An isoleucine in a surface loop lay at the heart of this site on a NIPSNAP family protein from Chloroflexota, flanked by aromatic and charged side chains. The binder was a nanobody, changed one variant at a time from the best design so far, called the working design. All structures and binding outcomes were computed from modelled interfaces, not measured. Residues are numbered sequentially along each chain, not by an antibody scheme.

Target sequence: MICFYSNQRKVNVIYELRIYECFAGKLSNLHDRFANHTMKLFEKQGITNIGYWVTDVGPNSNELTYILGFKDAAHRTKSWENFRNDPEWQKVFEESHADGIIVKNVRNQILIPTPYSPVK

Starting nanobody: EVQLVESGGGLVQPGGSLRLSCTASGMISDLNVMGWYRQAPGNQRELAATITSKGTISYADSVKGRFTISRDKNTVYLQMNSLKPEDTAVYYCHLARSPPSNPLELYWGQGTQVTVSS

The two are predicted to dock like this:
Amino acid sequence: MICFYSNQRKVNVIYELRIYECFAGKLSNLHDRFANHTMKLFEKQGITNIGYWVTDVGPNSNELTYILGFKDAAHRTKSWENFRNDPEWQKVFEESHADGIIVKNVRNQILIPTPYSPVK
Amino acid sequence: EVQLVESGGGLVQPGGSLRLSCTASGMISDLNVMGWYRQAPGNQRELAATITSKGTISYADSVKGRFTISRDKNTVYLQMNSLKPEDTAVYYCHLARSPPSNPLELYWGQGTQVTVSS
């Protein structure tokens, strides 16, 4: 009996976890880019800033962890497309690479909240 | 999917020259940066040179004036002149695409050995 109950889960909002590992000495550059530019540019495109964290204890302290929210998968697709094509973001991307690359590795996951999650 | 194909490494005497190339296959987006990083034994991987899709270039101080990066669409070149023993390293091609990118934003080549020895 698979369940009627699984078919009644109402998961409309999705989240994206992103973890940026930086080259040595570049984490502060990443923080500056997010604080001064990227977070506002996300909001401009309708992307919700959920939270931003640094690793206190873990395998790598030279990284930024953040979570974005989207209304649904279609909104995510369109919002990211609009973000990538935004001339203001393109300028920030270009300028941030004038002294080489900041981010060494990126990991991401697309997440659906569980029914019991306080964040839905 | 994107694949990076590198070539041009080898053994050379001090003062010599080598030219590295790297071609990115697949769709790499209109907003990206390509370049070369290098790693000597026991060291962390470090910048040598990068060039953005719009032509902005960055060099490590240690290679300025001796290395020249250039780009033709999806192919990036590194002309390495006046090579020194300290340039000995594995050189890795790198591609960083603006988010969002599917499946990955960042790619590394397998690396090519450059050895400068008398």
């Amino acid at each position: 009996m698979i369940c009627f109950y699984s078919n009644q889960r109402k998961v409309n909002v999705i989240y994206e976890l992103r973890i940026y590992e930086c080259f040595a000495g570049k984490l502060s550059n990443l923080h500056d880019r997010f604080a001064n530019h990227t977070m506002k540019l996300f909001e401009k495109q309708g992307i919700t800033n959920i939270g931003y964290w640094v690793t206190d204890v873990g395998p790598n302290s030279n990284e930024l962890t953040y979570i974005l929210g989207f209304k649904d998968a279609a909104h995510r697709t369109k919002s990211w497309e609009n973000f990538r094509n935004d001339p203001e973001w393109q300028k920030v991307f270009e300028e941030s690479h004038a002294d080489g690359i900041i981010v060494k590795n990126v990991r991401n996951q697309i997440l659906i909240p569980t029914p019991y999650s306080p964040v839905k | 999917e994107v694949q990076l194909v590198e070539s041009g490494g080898g053994l050379v005497q001090p003062g010599g020259s080598l030219r590295l190339s790297c071609t990115a296959s697949g769709m790499i987006s209109d907003l990206n940066v390509m370049g070369w990083y290098r790693q000597a034994p026991g060291n962390q991987r470090e910048l040598a040179a990068t060039i953005t899709s719009k032509g902005t270039i960055s060099y490590a101080d240690s290679v300025k004036g001796r290395f020249t990066i250039s780009r033709d669409k999806n192919t990036v070149y590194l002309q390495m002149n006046s090579l020194k023993p300290e340039d000995t390293a594995v050189y890795y091609c790198h591609l960083a695409r603006s988010p969002p990118s599917n499946p990955l934003e960042l790619y590394w080549g397998q690396g090519t050995q450059v050895t400068v020895s008398s």

At the start, the binder's V33, Y37, T50 and H94 surrounded that isoleucine, the target's I101. CDR1 and CDR2 lay along the target helix bearing F93 and E94, while CDR3 reached the target's R18, R84, W89 and V103 to V106.

Following L31Y+T56S+E105S, the complex showed severely impaired predicted binding. The binder's L31 in CDR1 had rested against the target's Q90 and F93, T56 in CDR2 had hydrogen-bonded to the target's E94, and E105 in CDR3 had paired with the target's R18. The variant could not be placed reliably, so no single change could be blamed.

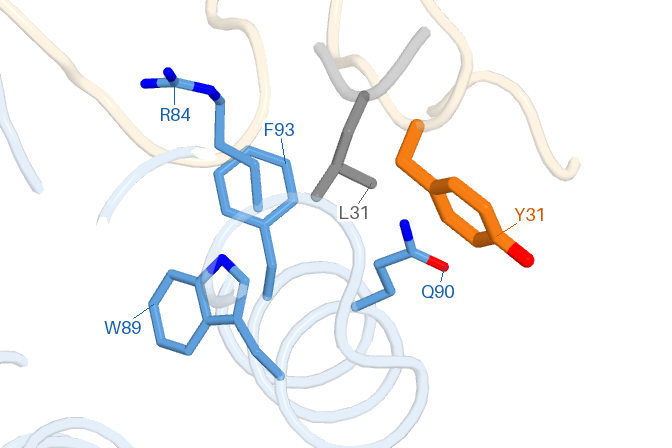
L31Y is shown with the old side chain in gray, the new one in orange and the target's R84, W89, Q90 and F93 in blue. Each close-up shows one of several predicted models, with close polar atoms joined by dashes; the description keeps to bonds found in a majority of the models.

As a result of N32D+I57Y+S58G, much predicted affinity was lost. The binder's N32 in CDR1 and I57 in CDR2 had only grazed the target, but its S58 had hydrogen-bonded to the backbone of the target's A98 and G100. None of the replacements held a lasting contact, and the binder's T50 left the target's I101. Glycine may have loosened CDR2, though it was not tested alone.

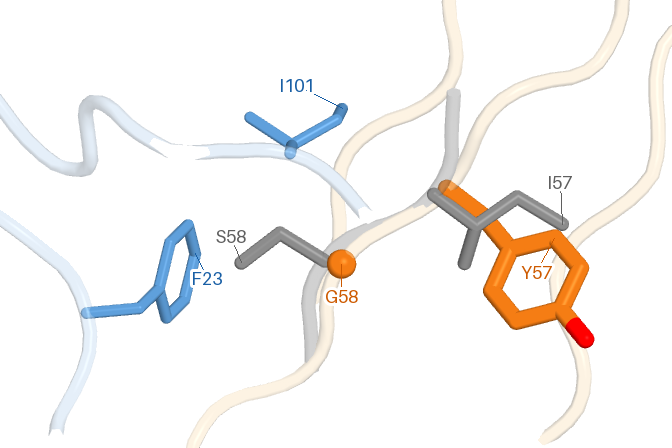
S58G and I57Y are shown near the target's F23 and I101, with the old binder laid onto the new pose.

The CDR2 change S58N left predicted binding about as it was. Asparagine stayed against the target's D99 but lacked serine's hydrogen bonds to the loop backbone, which suggested that those bonds were dispensable.

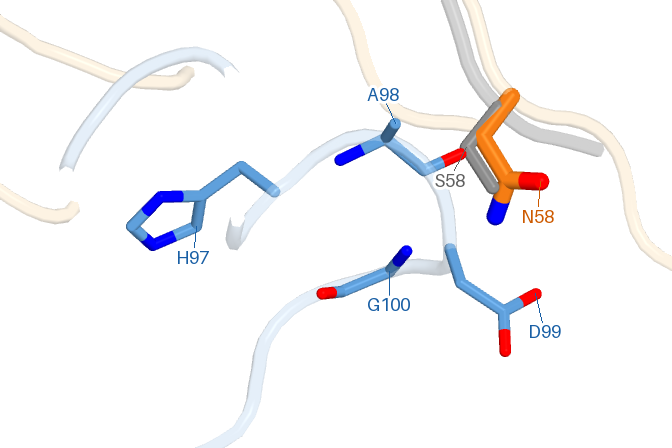
S58N is shown beside the target's H97, A98, D99 and G100.

The modelled interface after L31I+S58W+P99Y was plausibly far less stable. Isoleucine moved the branch point of the binder residue facing the target's F93, while large rings replaced S58 and CDR3's P99, which had skimmed the target's W80 and R84. Crowding was possible, but no trustworthy pose emerged to show it.

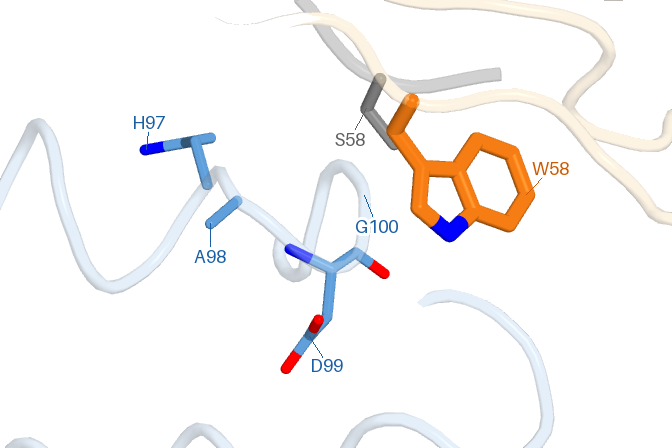
S58W is shown with the target's loop around A98, D99 and G100.

Scoring of R97Q in CDR3 placed its predicted binding above the working design, and it was carried forward. Arginine and glutamine both just brushed the target's F93. Elsewhere, the binder's S29 gained a hydrogen bond and D30 a salt bridge to the target's R84. Removing a positive charge may have eased CDR1's approach to that arginine.

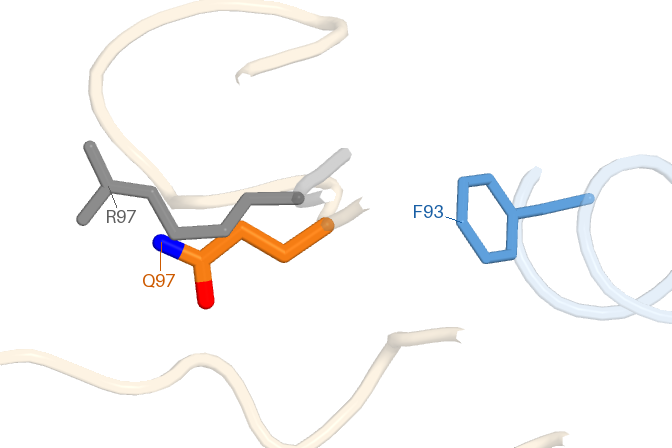
R97Q is shown near the target's F93.

Following L106A, the complex showed impaired predicted binding. The CDR3 leucine had covered the target's strand from V103 to V106, whereas alanine scarcely reached K104 and N105. The binder's S29 and D30 also let go of the target's R84, so the cost in this setting may have extended beyond the lost hydrophobic surface.

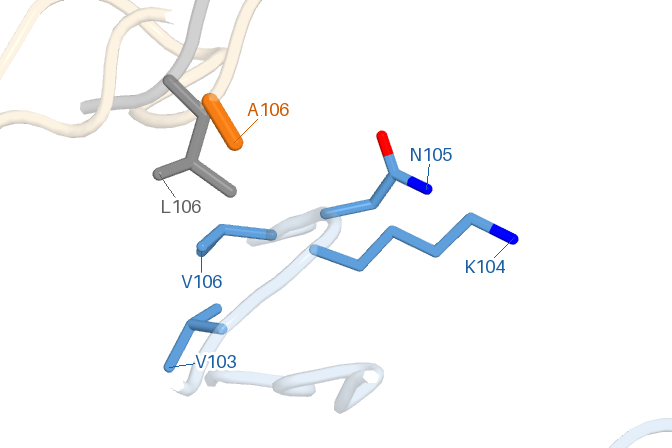
L106A is shown against the target's V103, K104, N105 and V106.

As a result of S58K, predicted affinity was lost. Lysine formed a salt bridge with the target's D99, replacing serine's hydrogen bonds to D99 and the G100 backbone. Meanwhile the binder's S29, S98 and P100 lost hydrogen bonds to the target's E81 and R84 region. Here the new charge pair apparently did not offset the distant losses.

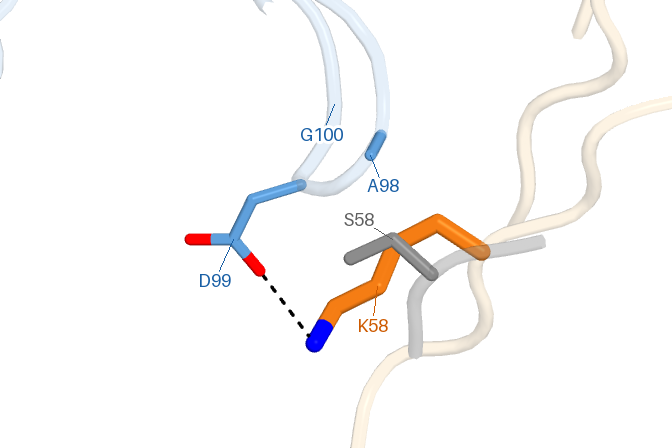
S58K is shown beside the target's A98, D99 and G100.

The CDR2 change S53N left predicted binding essentially unaltered. Neither side chain engaged the target consistently, which probably explained the tolerance, although the binder's V33 and W108 each gave up an interaction.

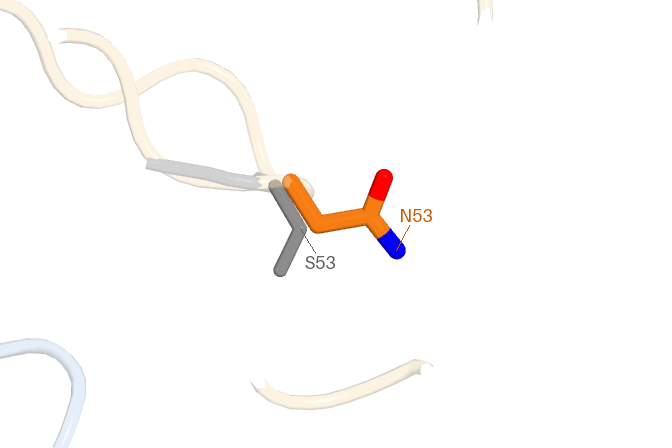
S53N is shown with no target residue close enough to be drawn.

The modelled interface after T50A+S98Y+S101T was plausibly much less stable. The binder's A50 still met the target's I101, and its T101 remained peripheral. Tyrosine at CDR3 position 98 lay against the target's W89 and F93 but lacked serine's hydrogen bond to W89. The binder's Y37 and H94 also lost interactions with the target's I101. The damage could not be assigned to one change.

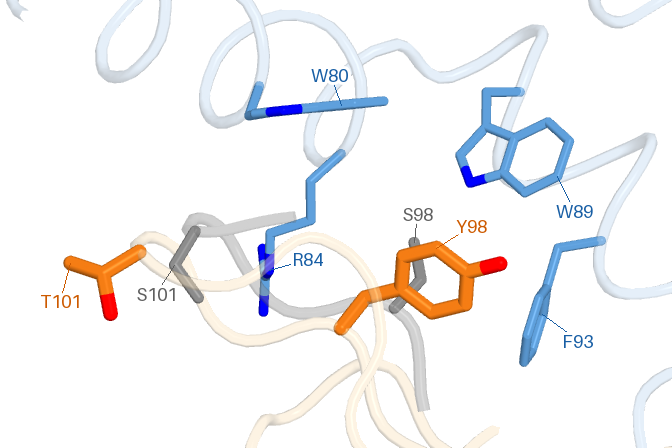
S98Y and S101T are shown with the target's W80, R84, W89 and F93.

Scoring of N102S in CDR3 put its predicted binding above the working design, and it joined R97Q. Both residues made only glancing contact with the target's R18 and W80, and the binder's V33 lost contact with the target's F93. The contacts did not explain the gain.

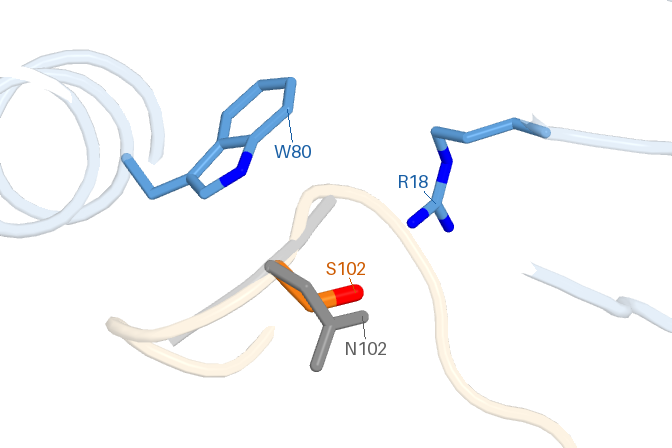
N102S is shown near the target's R18 and W80.

Following S58A+S102N+L106E, the complex showed greatly impaired predicted binding. Alanine could not hydrogen-bond to the target's D99, and S102N undid the previous gain. Glutamate at binder position 106 bonded to the backbone of the target's V106 but covered less of the strand than leucine had. The binder's S29, D30 and S98 all lost their bonds to the target's R84.

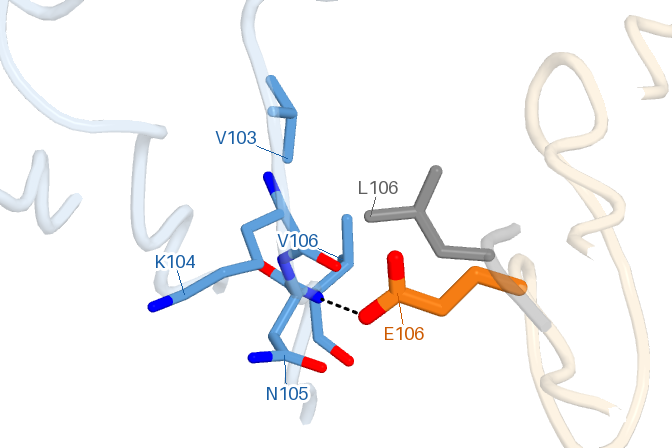
L106E is shown against the target's strand from V103 to V106.

As a result of S58K+P99S+L106A, predicted affinity was gained, and this variant became the working design. The binder's K58 paired with the target's D99 and lay against G100, while its A106 touched the target's N105 and its S99 stayed marginal. The binder's V33 and T50 closed onto the target's I101, and its H94 met the target's F23. S58K and L106A had each been unfavorable alone, before N102S was present. Replacing the rigid proline may have let CDR3 settle differently, but P99S was never isolated.

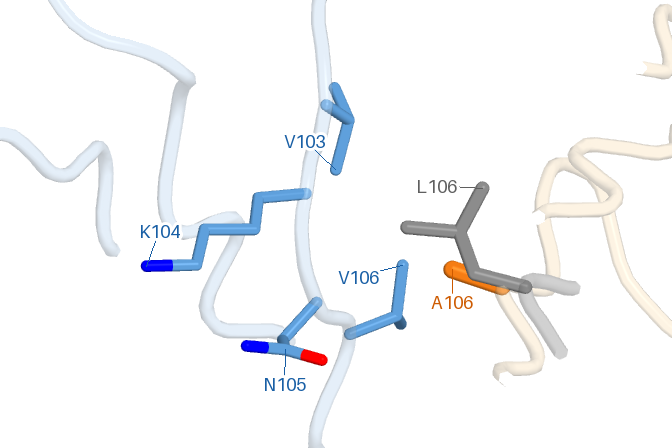
L106A is shown with the target's V103, K104, N105 and V106.

The CDR3 change A96L left predicted binding roughly level. Alanine had hardly reached the target's F93 and I101, whereas leucine nestled against its H97, I101 and V103. The binder's L104 gained the target's F93 but lost V106, and its T50 lost the target's G100, so the added packing may simply have been cancelled.

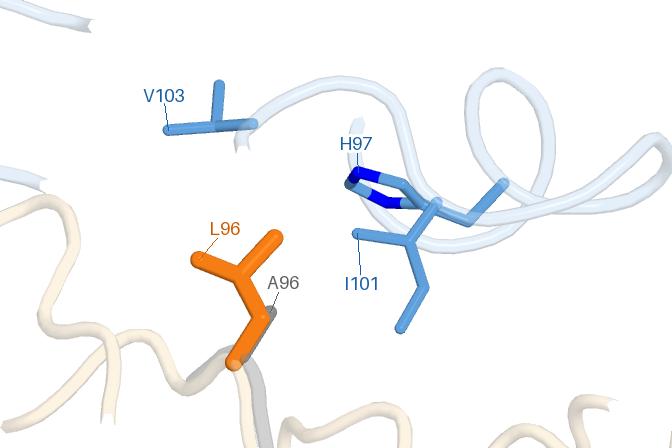
A96L is shown among the target's H97, I101 and V103.

The modelled interface after S98D was plausibly far less stable. Aspartate kept a hydrogen bond to the target's W89, but lost serine's contact with F93 and leaned against R84. The binder's S29 and D30 both lost that arginine. A carboxylate is costly to bury beside aromatic rings, and this one may also have disturbed CDR1's pairing.

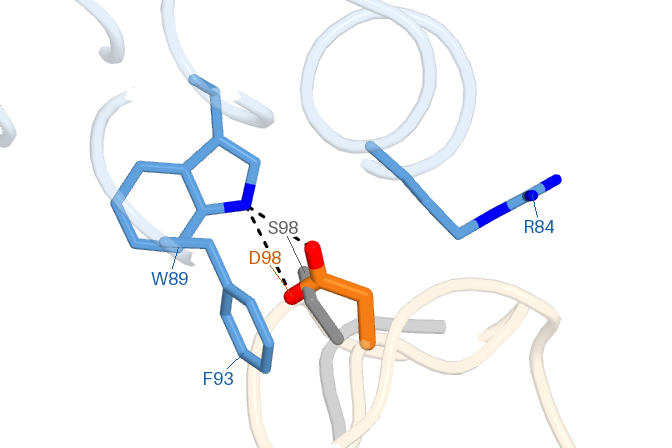
S98D is shown with the target's R84, W89 and F93.

Scoring of D30Y+S98D+L104V placed its predicted binding far below the working design. Tyrosine in CDR1 traded the salt bridge with the target's R84 for hydrogen bonds to N85 and Q90, and the binder's D98 made no hydrogen bond to the target's W89. In CDR3, L104 had lain against the target's Y20, V103 and V106, but the shorter valine only brushed V106. Since S98D was so costly alone, the other changes' shares remained unclear.

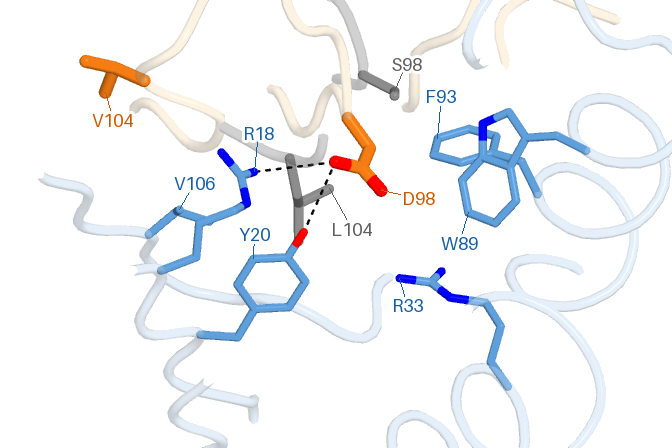
L104V and S98D are shown near the target's Y20, W89, F93 and V106, with the old binder laid onto the new pose.

Following V33P+S99T+S101R, the complex showed sharply impaired predicted binding. Proline in CDR1 met the target's E94 and H97, abandoning valine's contacts with F93 and I101. In CDR3, T99 made a backbone hydrogen bond to the target's R84, and R101 found no regular partner. The pose shifted, giving CDR2 new bonds to the target's E94 but parting the binder's S29 and D30 from the target's R84. No change was tested separately.

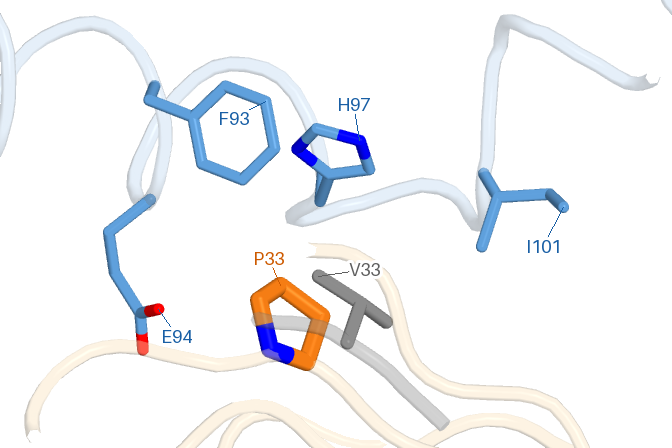
V33P is shown with the target's F93, E94, H97 and I101.

The best design overall carried S58K+R97Q+P99S+N102S+L106A. Its predicted binding was far better than the starting design's, and its interface was modelled with confidence.

Final nanobody: EVQLVESGGGLVQPGGSLRLSCTASGMISDLNVMGWYRQAPGNQRELAATITSKGTIKYADSVKGRFTISRDKNTVYLQMNSLKPEDTAVYYCHLAQSSPSSPLEAYWGQGTQVTVSS

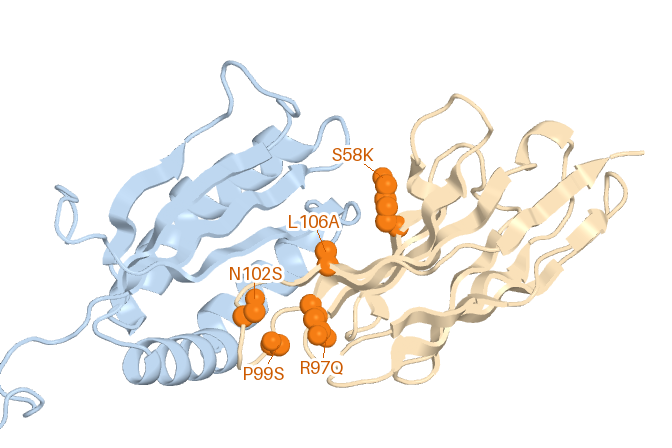
The final complex is shown with the target in pale blue, the binder in pale orange and the changed side chains as orange spheres.

The predictions favored a binder that enclosed the target's I101 and neighboring F23 and F93 with nonpolar and aromatic surfaces, supplied by L31, V33, Y37, T50, H94 and W108. The binder's L104 covered the target's Y20, V103 and V106, while hydroxyls at T52 and T56 served the target's E94. These roles rested on modelled contacts, as none of those positions was varied alone.

The predictions also favored small, neutral serines at binder positions 98 and 102, glutamine over arginine at 97, and S29 and acidic D30 facing the target's R84. Lysine at 58, opposite the target's D99, and alanine at 106 were favored only together, with serines at 99 and 102. The clearest things to avoid were aspartate at 98 and changes that pulled CDR1 away from the target's R84. A new salt bridge or extra packing did not by itself ensure better predicted binding.